Nanobody designs against a bacterial cupin domain

The target is a bacterial cupin domain-containing protein, possibly shown here as just one domain, and the binder is a 120-residue nanobody.

Target sequence: MGVIHRKLPGKYEWENTDLVTYDKPTVKGVSKRVLIGPKDGATGIAMRYFEVQPGGSSAFEHHPEIHQVYVLMGRGKVLLGTEWHQIAEGDVVYIEPDEQHQLQAAPDAPLGFICVAPKP

Starting nanobody: EVQLAESGGGLVEPGGSLRLSCAASGRTSRIYQMGWGRQAPGKQRELVATISSRGITGYVDSVKGRFTISRDNAKNTVYLQMNSLKPEDTAVYYCNAGLRSDDDFGDESWGQGTQVTVSS

The predicted pose of the binder on its target:
Amino acid sequence: MGVIHRKLPGKYEWENTDLVTYDKPTVKGVSKRVLIGPKDGATGIAMRYFEVQPGGSSAFEHHPEIHQVYVLMGRGKVLLGTEWHQIAEGDVVYIEPDEQHQLQAAPDAPLGFICVAPKP
Amino acid sequence: EVQLAESGGGLVEPGGSLRLSCAASGRTSRIYQMGWGRQAPGKQRELVATISSRGITGYVDSVKGRFTISRDNAKNTVYLQMNSLKPEDTAVYYCNAGLRSDDDFGDESWGQGTQVTVSS
Repeated sequence: MGVIHRKLPGKYEWENTDLVTYDKPTVKGVSKRVLIGPKDGATGIAMRYFEVQPGGSSAFEHHPEIHQVYVLMGRGKVLLGTEWHQIAEGDVVYIEPDEQHQLQAAPDAPLGFICVAPKP
Repeated sequence: EVQLAESGGGLVEPGGSLRLSCAASGRTSRIYQMGWGRQAPGKQRELVATISSRGITGYVDSVKGRFTISRDNAKNTVYLQMNSLKPEDTAVYYCNAGLRSDDDFGDESWGQGTQVTVSS
């Protein structure tokens, strides 16, 4: 049977999801919640919520797995290949296989986004 | 485990060139990306160049056009050719390997570092 993880009112938190945080040389001020994934019996594809604190950044990376991103709140920018693009709430982003990418929150605002990607 | 051994650092005059090498050993089948990071005194470590197993490269803006990353898959070795060096490039340079894992940002390996000093 399918599952529902209800969003808590006024928060970017969902029932039955665990918070994972990252603060290391390659990832700054980032948290993750797996919204739908292996704990729910879902395989092959994961839906995650990432939140980047003001001035923070995801990894500078490229890999075969695509990303489909929906910006749920806030604003920032995304590196696609060699160019940075401003993004804000409501925007959607497709990251191609092996495309260089990085997401950064604005210096004065967080960036929260849903990311759907294949899981190896 | 993955072990990384860097070489090629040194003292060079502004405008000069250096070539860094990094040999990977151990469980190298886990590596999805290799790269070079650097840490200047009083600053946070930052990745500056990356290369995928299929040879796709990425660079941060501060080094584009001056640094070239390349790899020799037969030797599990990655190179960073650094041209037109500036005093601002002075840092300890670290080899980095991104490792496949279930966690989005969880696994990586760093070398011990090699000093690059650019001064007259």

The site includes the target's loops at Y22–K28 and A59–E65, along with its K32, R48, D98 and Q100, so it mixes aromatic surfaces with charged groups. Numbering is sequential along each chain, without an antibody scheme. All structures are computed, and every effect on binding is a prediction drawn from them, not a measurement. Each design makes swaps in the best nanobody so far, called the parent.

1. With G106Y in CDR3, the modelled interaction gets much stronger. Glycine only grazes target K24, whereas tyrosine lies against target Y22, V27, F50 and A59 and hydrogen-bonds to K24 through its backbone. It takes over this role from binder F105, which moves to target H63, E65 and P120. The ring probably helps by covering a largely nonpolar patch. This design becomes the parent.

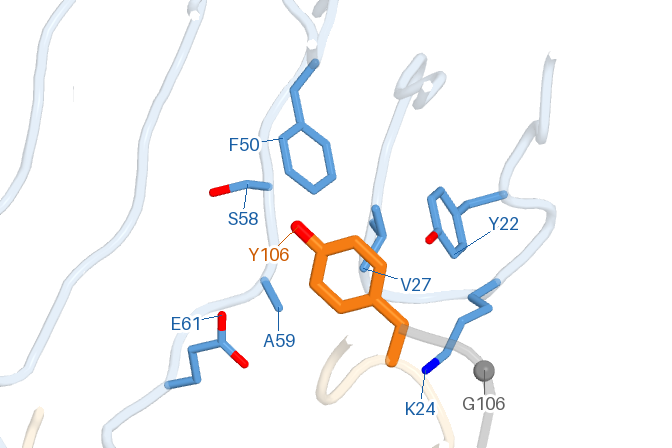
G106Y near target Y22, K24, V27, F50 and A59, with the old side chain gray, the new one orange and target residues blue. Here and below, any dashes link polar atoms that lie close in one sampled model; the discussion ignores those that don't recur across predictions.

2. S52R and G58A in CDR2, with E108Y in CDR3, are expected to reduce affinity sharply. The parent's S52 and G58 skim target H62, and its E108 rests on target K24. Larger side chains might crowd the interface, but no reliable pose emerges to show this. The parent stays.

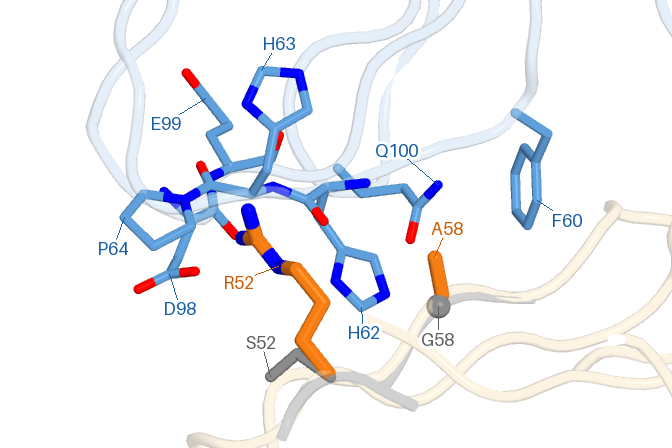
S52R and G58A near target F60, H62, D98 and Q100, with the variant laid onto the earlier design's pose.

3. R54L in CDR2 makes the modelled interaction weaker. Arginine lies against target P64 and forms a salt bridge with target D98, while leucine hardly reaches D98. Losing the charge pair is the likely cost in this parent, which is retained.

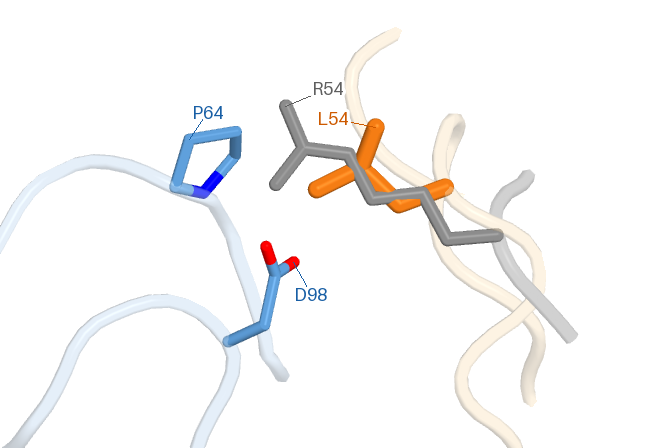
R54L beside target P64 and D98.

4. Y32H in CDR1, with D102Y and Y106R in CDR3, is expected to reduce affinity greatly. Binder D102 has little contact to lose, but the swaps remove the tyrosines that meet target E61 and H63 and the Y22 patch. The complex cannot be placed with confidence, leaving the cause open, and the design is dropped.

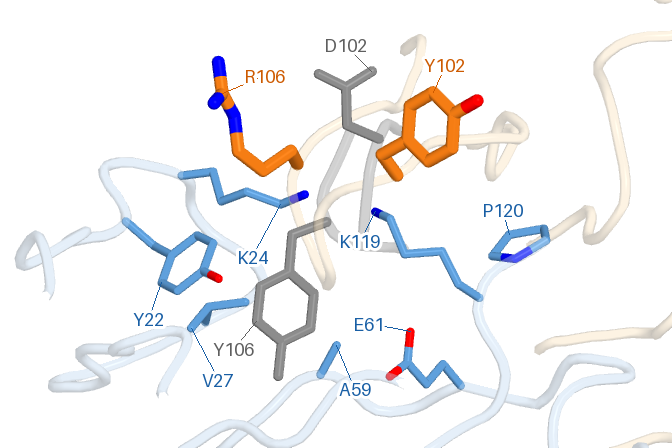
Y106R and D102Y with target Y22, K24, V27, K119 and P120.

5. After G98R in CDR3, the modelled interaction gets weaker. Glycine has no lasting contact, while arginine hydrogen-bonds to target T26 and the F60 backbone and pairs with target E61. However, binder Q33 loses its own bond to that backbone, and binder L47 leaves T26. The new contacts may partly displace old ones, and the parent stays.

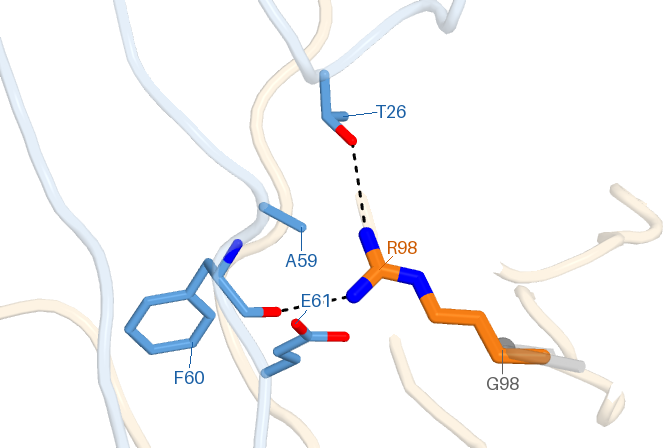
G98R among target T26, A59, F60 and E61.

6. Y59W in CDR2, plus F105W and E108W in CDR3, leaves the modelled interaction far weaker. In the parent, Y59 brushes target F60, F105 covers target H63, E65 and P120, and E108 meets target K24. The tryptophans may be too bulky, though without a dependable pose that is a guess. None is kept.

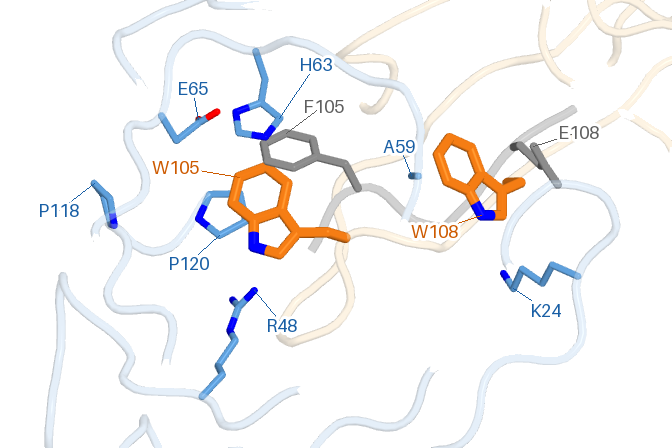
F105W and E108W near target K24, H63, E65 and P120.

7. Combining Q33L in CDR1, T50Q in CDR2 and E108Y is expected to reduce affinity. Leucine still touches target E61 and H62 but cannot make glutamine's hydrogen bonds to the target backbone. Binder Q50 gains a bond to the target F60 backbone but gives up threonine's bond to H62, and binder Y108 moves from target K24 to T26 and E61. Poorer bonding around H62 may outweigh the gains, so the parent stands.

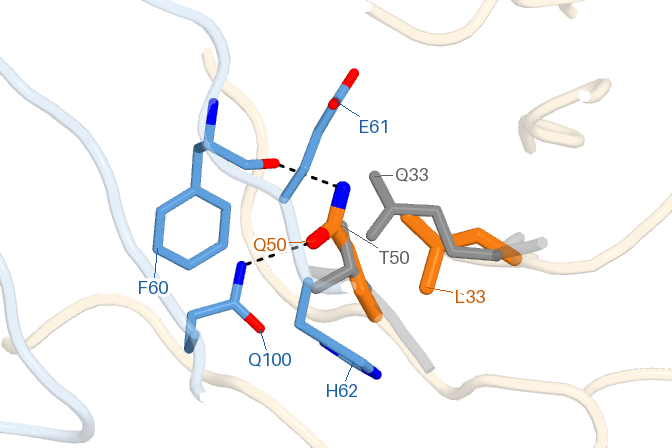
T50Q and Q33L against target F60, E61, H62 and Q100.

8. With T50K and the CDR3 swaps S101H and D104N, the modelled interaction gets much weaker. The parent's T50 bonds to target H62 and Q100, its S101 grazes target P120, and its D104 bonds to target Y22 and pairs with K32. Neutral asparagine cannot form that salt bridge, but no trustworthy pose is available to apportion the loss. The design is set aside.

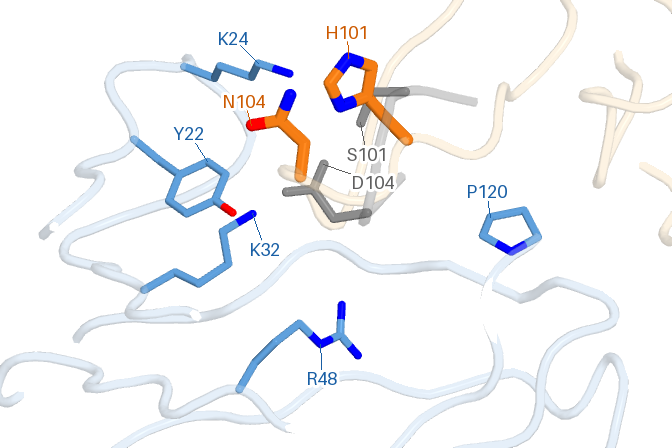
D104N and S101H near target Y22, K32, R48 and P120.

9. I56S in CDR2, with G98R and F105V, is expected to enhance affinity. Serine hydrogen-bonds to target D98, where isoleucine only made nonpolar contact. Binder R98 again bonds to target T26 and the F60 backbone, and valine sits on target Y22, away from phenylalanine's spot by H63. Since G98R alone was unfavorable, its neighbors appear to matter, though no swap can claim the gain. All three enter the new parent.

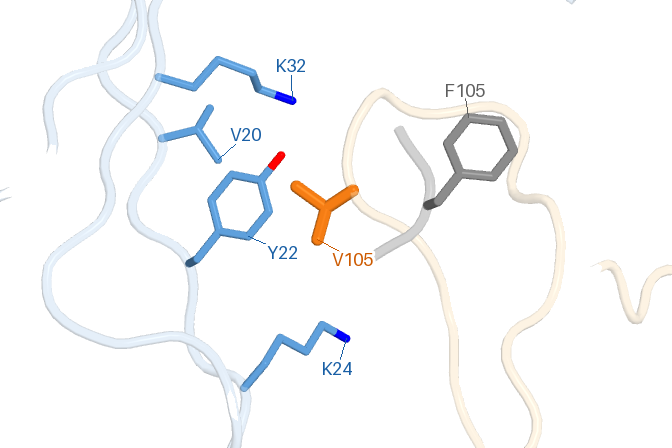
F105V near target V20, Y22, K24 and K32, with the old binder laid onto the new pose.

10. Y32F makes the modelled interaction weaker. The ring stays against target H63, but the hydrogen bond to target E61 goes with the hydroxyl. That group seems useful here, and tyrosine is retained.

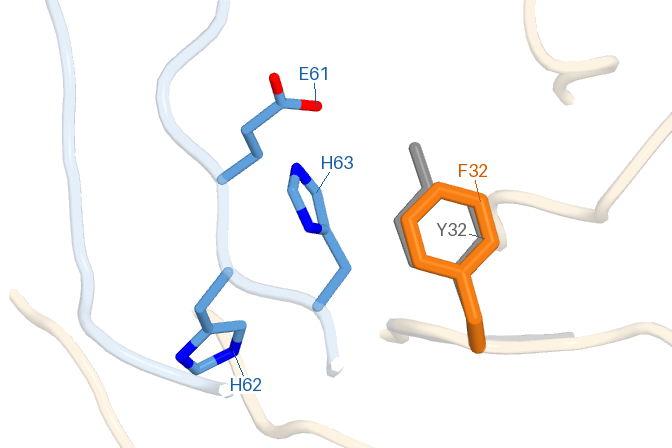
Y32F beside target E61, H62 and H63.

11. Together, Q33D, R54Y and V105I are expected to reduce affinity substantially. The parent's Q33 meets target E61 and H62, its R54 rests on target P64 and D98, and its V105 on target Y22. Aspartate could be repelled by E61, but the model finds no convincing pose in which to check. The parent is unchanged.

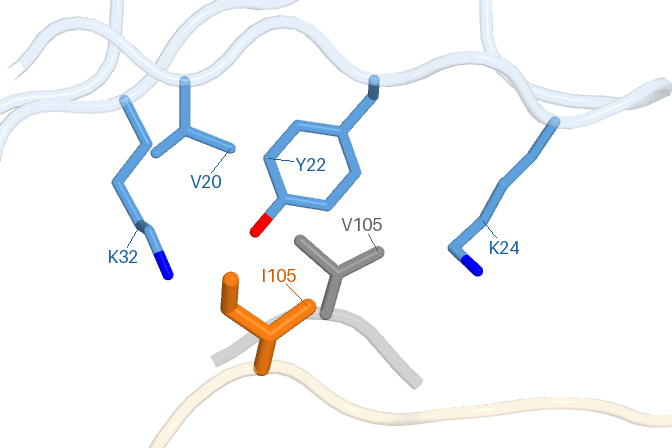
V105I near target V20, Y22, K24 and K32.

12. Under Y32R, R54K and Y106D, the modelled interaction gets far weaker. Binder R32 stays on target H63 and trades the E61 bond for a salt bridge with target E65, while K54 scarcely reaches target D98. Binder D106 keeps the backbone bond to target K24 but loses the ring's contact with K24 and A59. Lost packing plausibly outweighs the new charge pair, and the swaps are discarded.

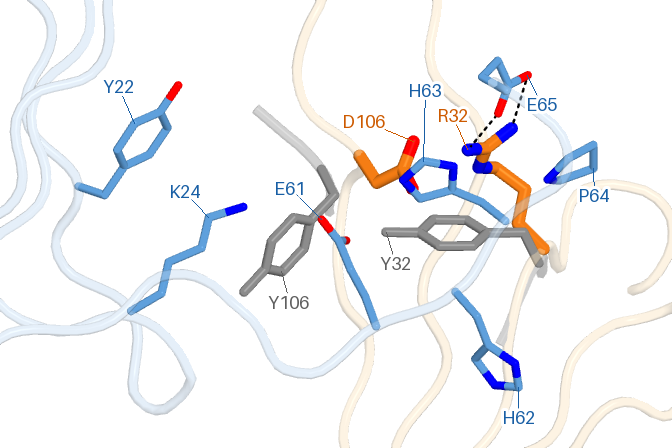
Y106D and Y32R with target Y22, K24, E61, H63 and E65.

13. R30G in CDR1, with R54L and D102T, makes the modelled interaction stronger. Binder position 30 has no persistent contact either way, and 102 still just brushes target K119. Leucine now keeps arginine's packing on target P64 and D98, and binder D104 gains a salt bridge with target R48. Unlike in design 3, the parent's R54 has no salt bridge to lose, which may be why leucine is tolerated. The contacts do not settle which swap helps, and all three pass to the new parent.

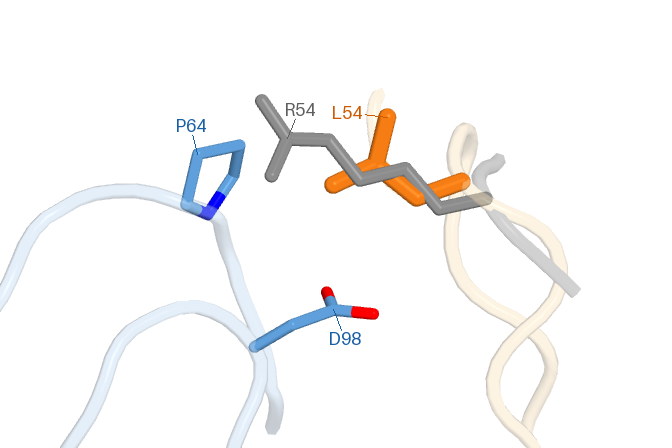
R54L next to target P64 and D98.

14. Q33V is expected to reduce affinity greatly. Valine touches target H62 but loses glutamine's bond to its backbone and the contact with target E61. Binder T50 and S52 also lose contacts with H62, suggesting that glutamine supports a wider network. It stays.

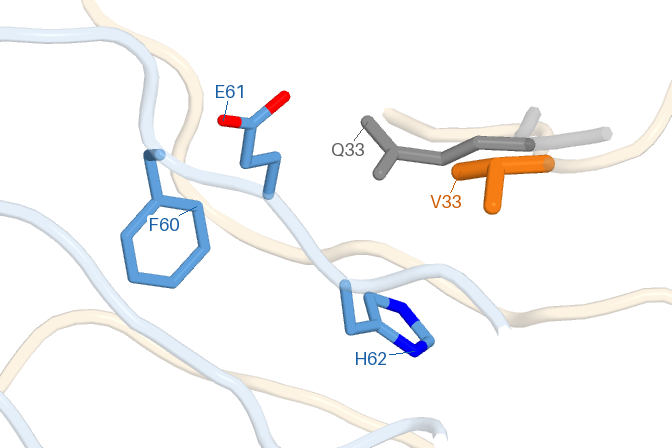
Q33V beside target F60, E61 and H62.

15. With R98N, the modelled interaction gets much weaker. Arginine bonds to target T26 and the F60 backbone, whereas asparagine, probably too short, holds no steady contact. Arginine is kept, evidently valuable in this parent despite design 5.

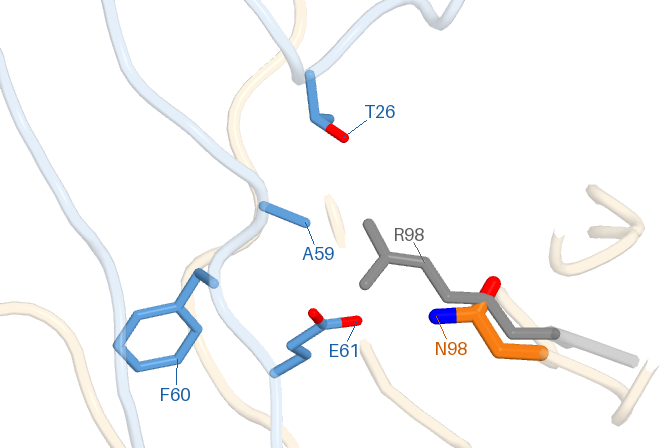
R98N near target T26, A59, F60 and E61.

16. The CDR2 swaps I51V, S52V and G58S are expected to reduce affinity sharply. The parent's I51 and G58 only skim target H62, but its S52 lies against H62, bonds to it through the backbone and also bonds to target D98. Valine lacks serine's hydroxyl, a possible cause that stays untested because no credible pose results. The parent stands.

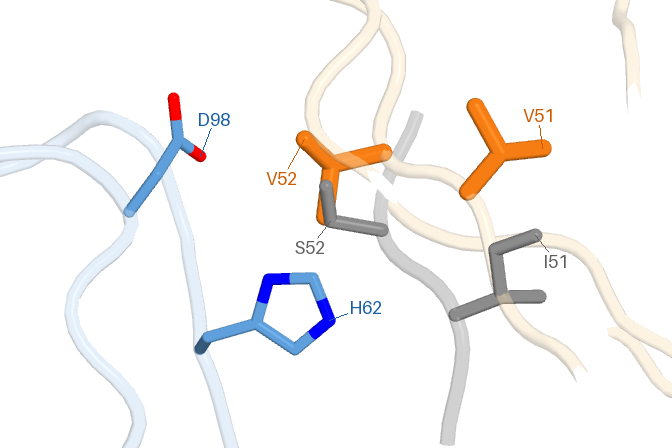
S52V and I51V near target H62 and D98.

17. L54D, S56I and V105P leave the modelled interaction far weaker. Aspartate loses leucine's hold on target P64 and D98, perhaps repelled by the latter. Isoleucine gives up serine's bond to D98 while gaining contact with target H62, where binder Q33, T50 and S52 lose contacts. Proline extends valine's packing from target Y22 to K32 and F50, apparently too little to compensate. The design is dropped.

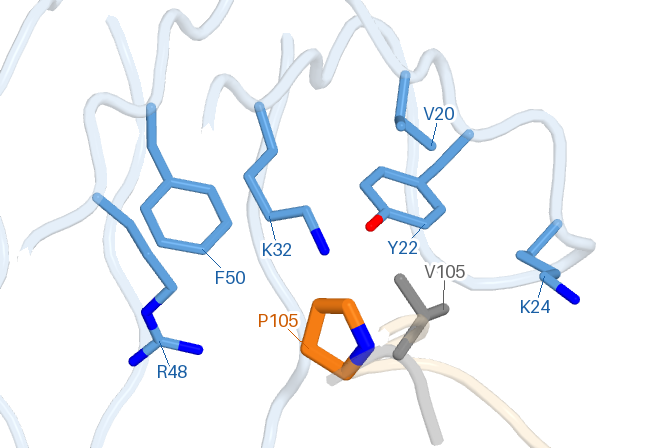
V105P among target Y22, K24, K32, R48 and F50.

The best overall is design 13, carrying R30G, R54L, I56S, G98R, D102T, F105V and G106Y. Its predicted interaction is much stronger than the starting nanobody's, and its interface is modelled with moderate confidence.

Final nanobody: EVQLAESGGGLVEPGGSLRLSCAASGRTSGIYQMGWGRQAPGKQRELVATISSLGSTGYVDSVKGRFTISRDNAKNTVYLQMNSLKPEDTAVYYCNARLRSTDDVYDESWGQGTQVTVSS

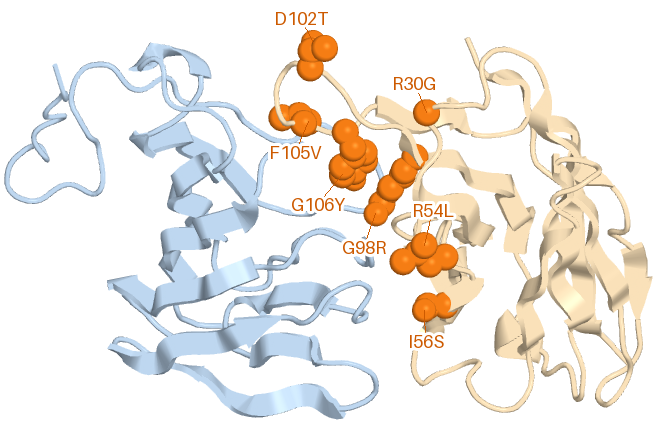
The whole final complex, with the target pale blue, the binder pale orange and side chains that differ from the start as orange spheres.

The predictions favor a binder that combines hydrogen bonds along the target's F60–H63 stretch with packing around its Y22 and K24. The clearest preferences, from single swaps, are tyrosine at binder 106 near target K24, tyrosine at 32 against target H63, glutamine at 33 for the target H62 backbone and, in the later parent, arginine at 98 reaching target T26 and F60.

Less certainly, they favor small hydroxyl side chains at binder 50, 52 and 56 facing target H62, Q100 and D98, valine at 105, and aspartate at 104 among target K32, R48 and K119. Leucine suits binder 54 in the final setting, though not where it costs a salt bridge. Binder R100 pairs with target E65, and framework R45 and W110 cover target P25 and T26, but these positions are untested. The predictions argue against nonpolar replacements at binder 33 and shortening R98, and, from combined swaps only, against charge at 106, acids facing target E61 or D98, and adding bulk at several positions at once.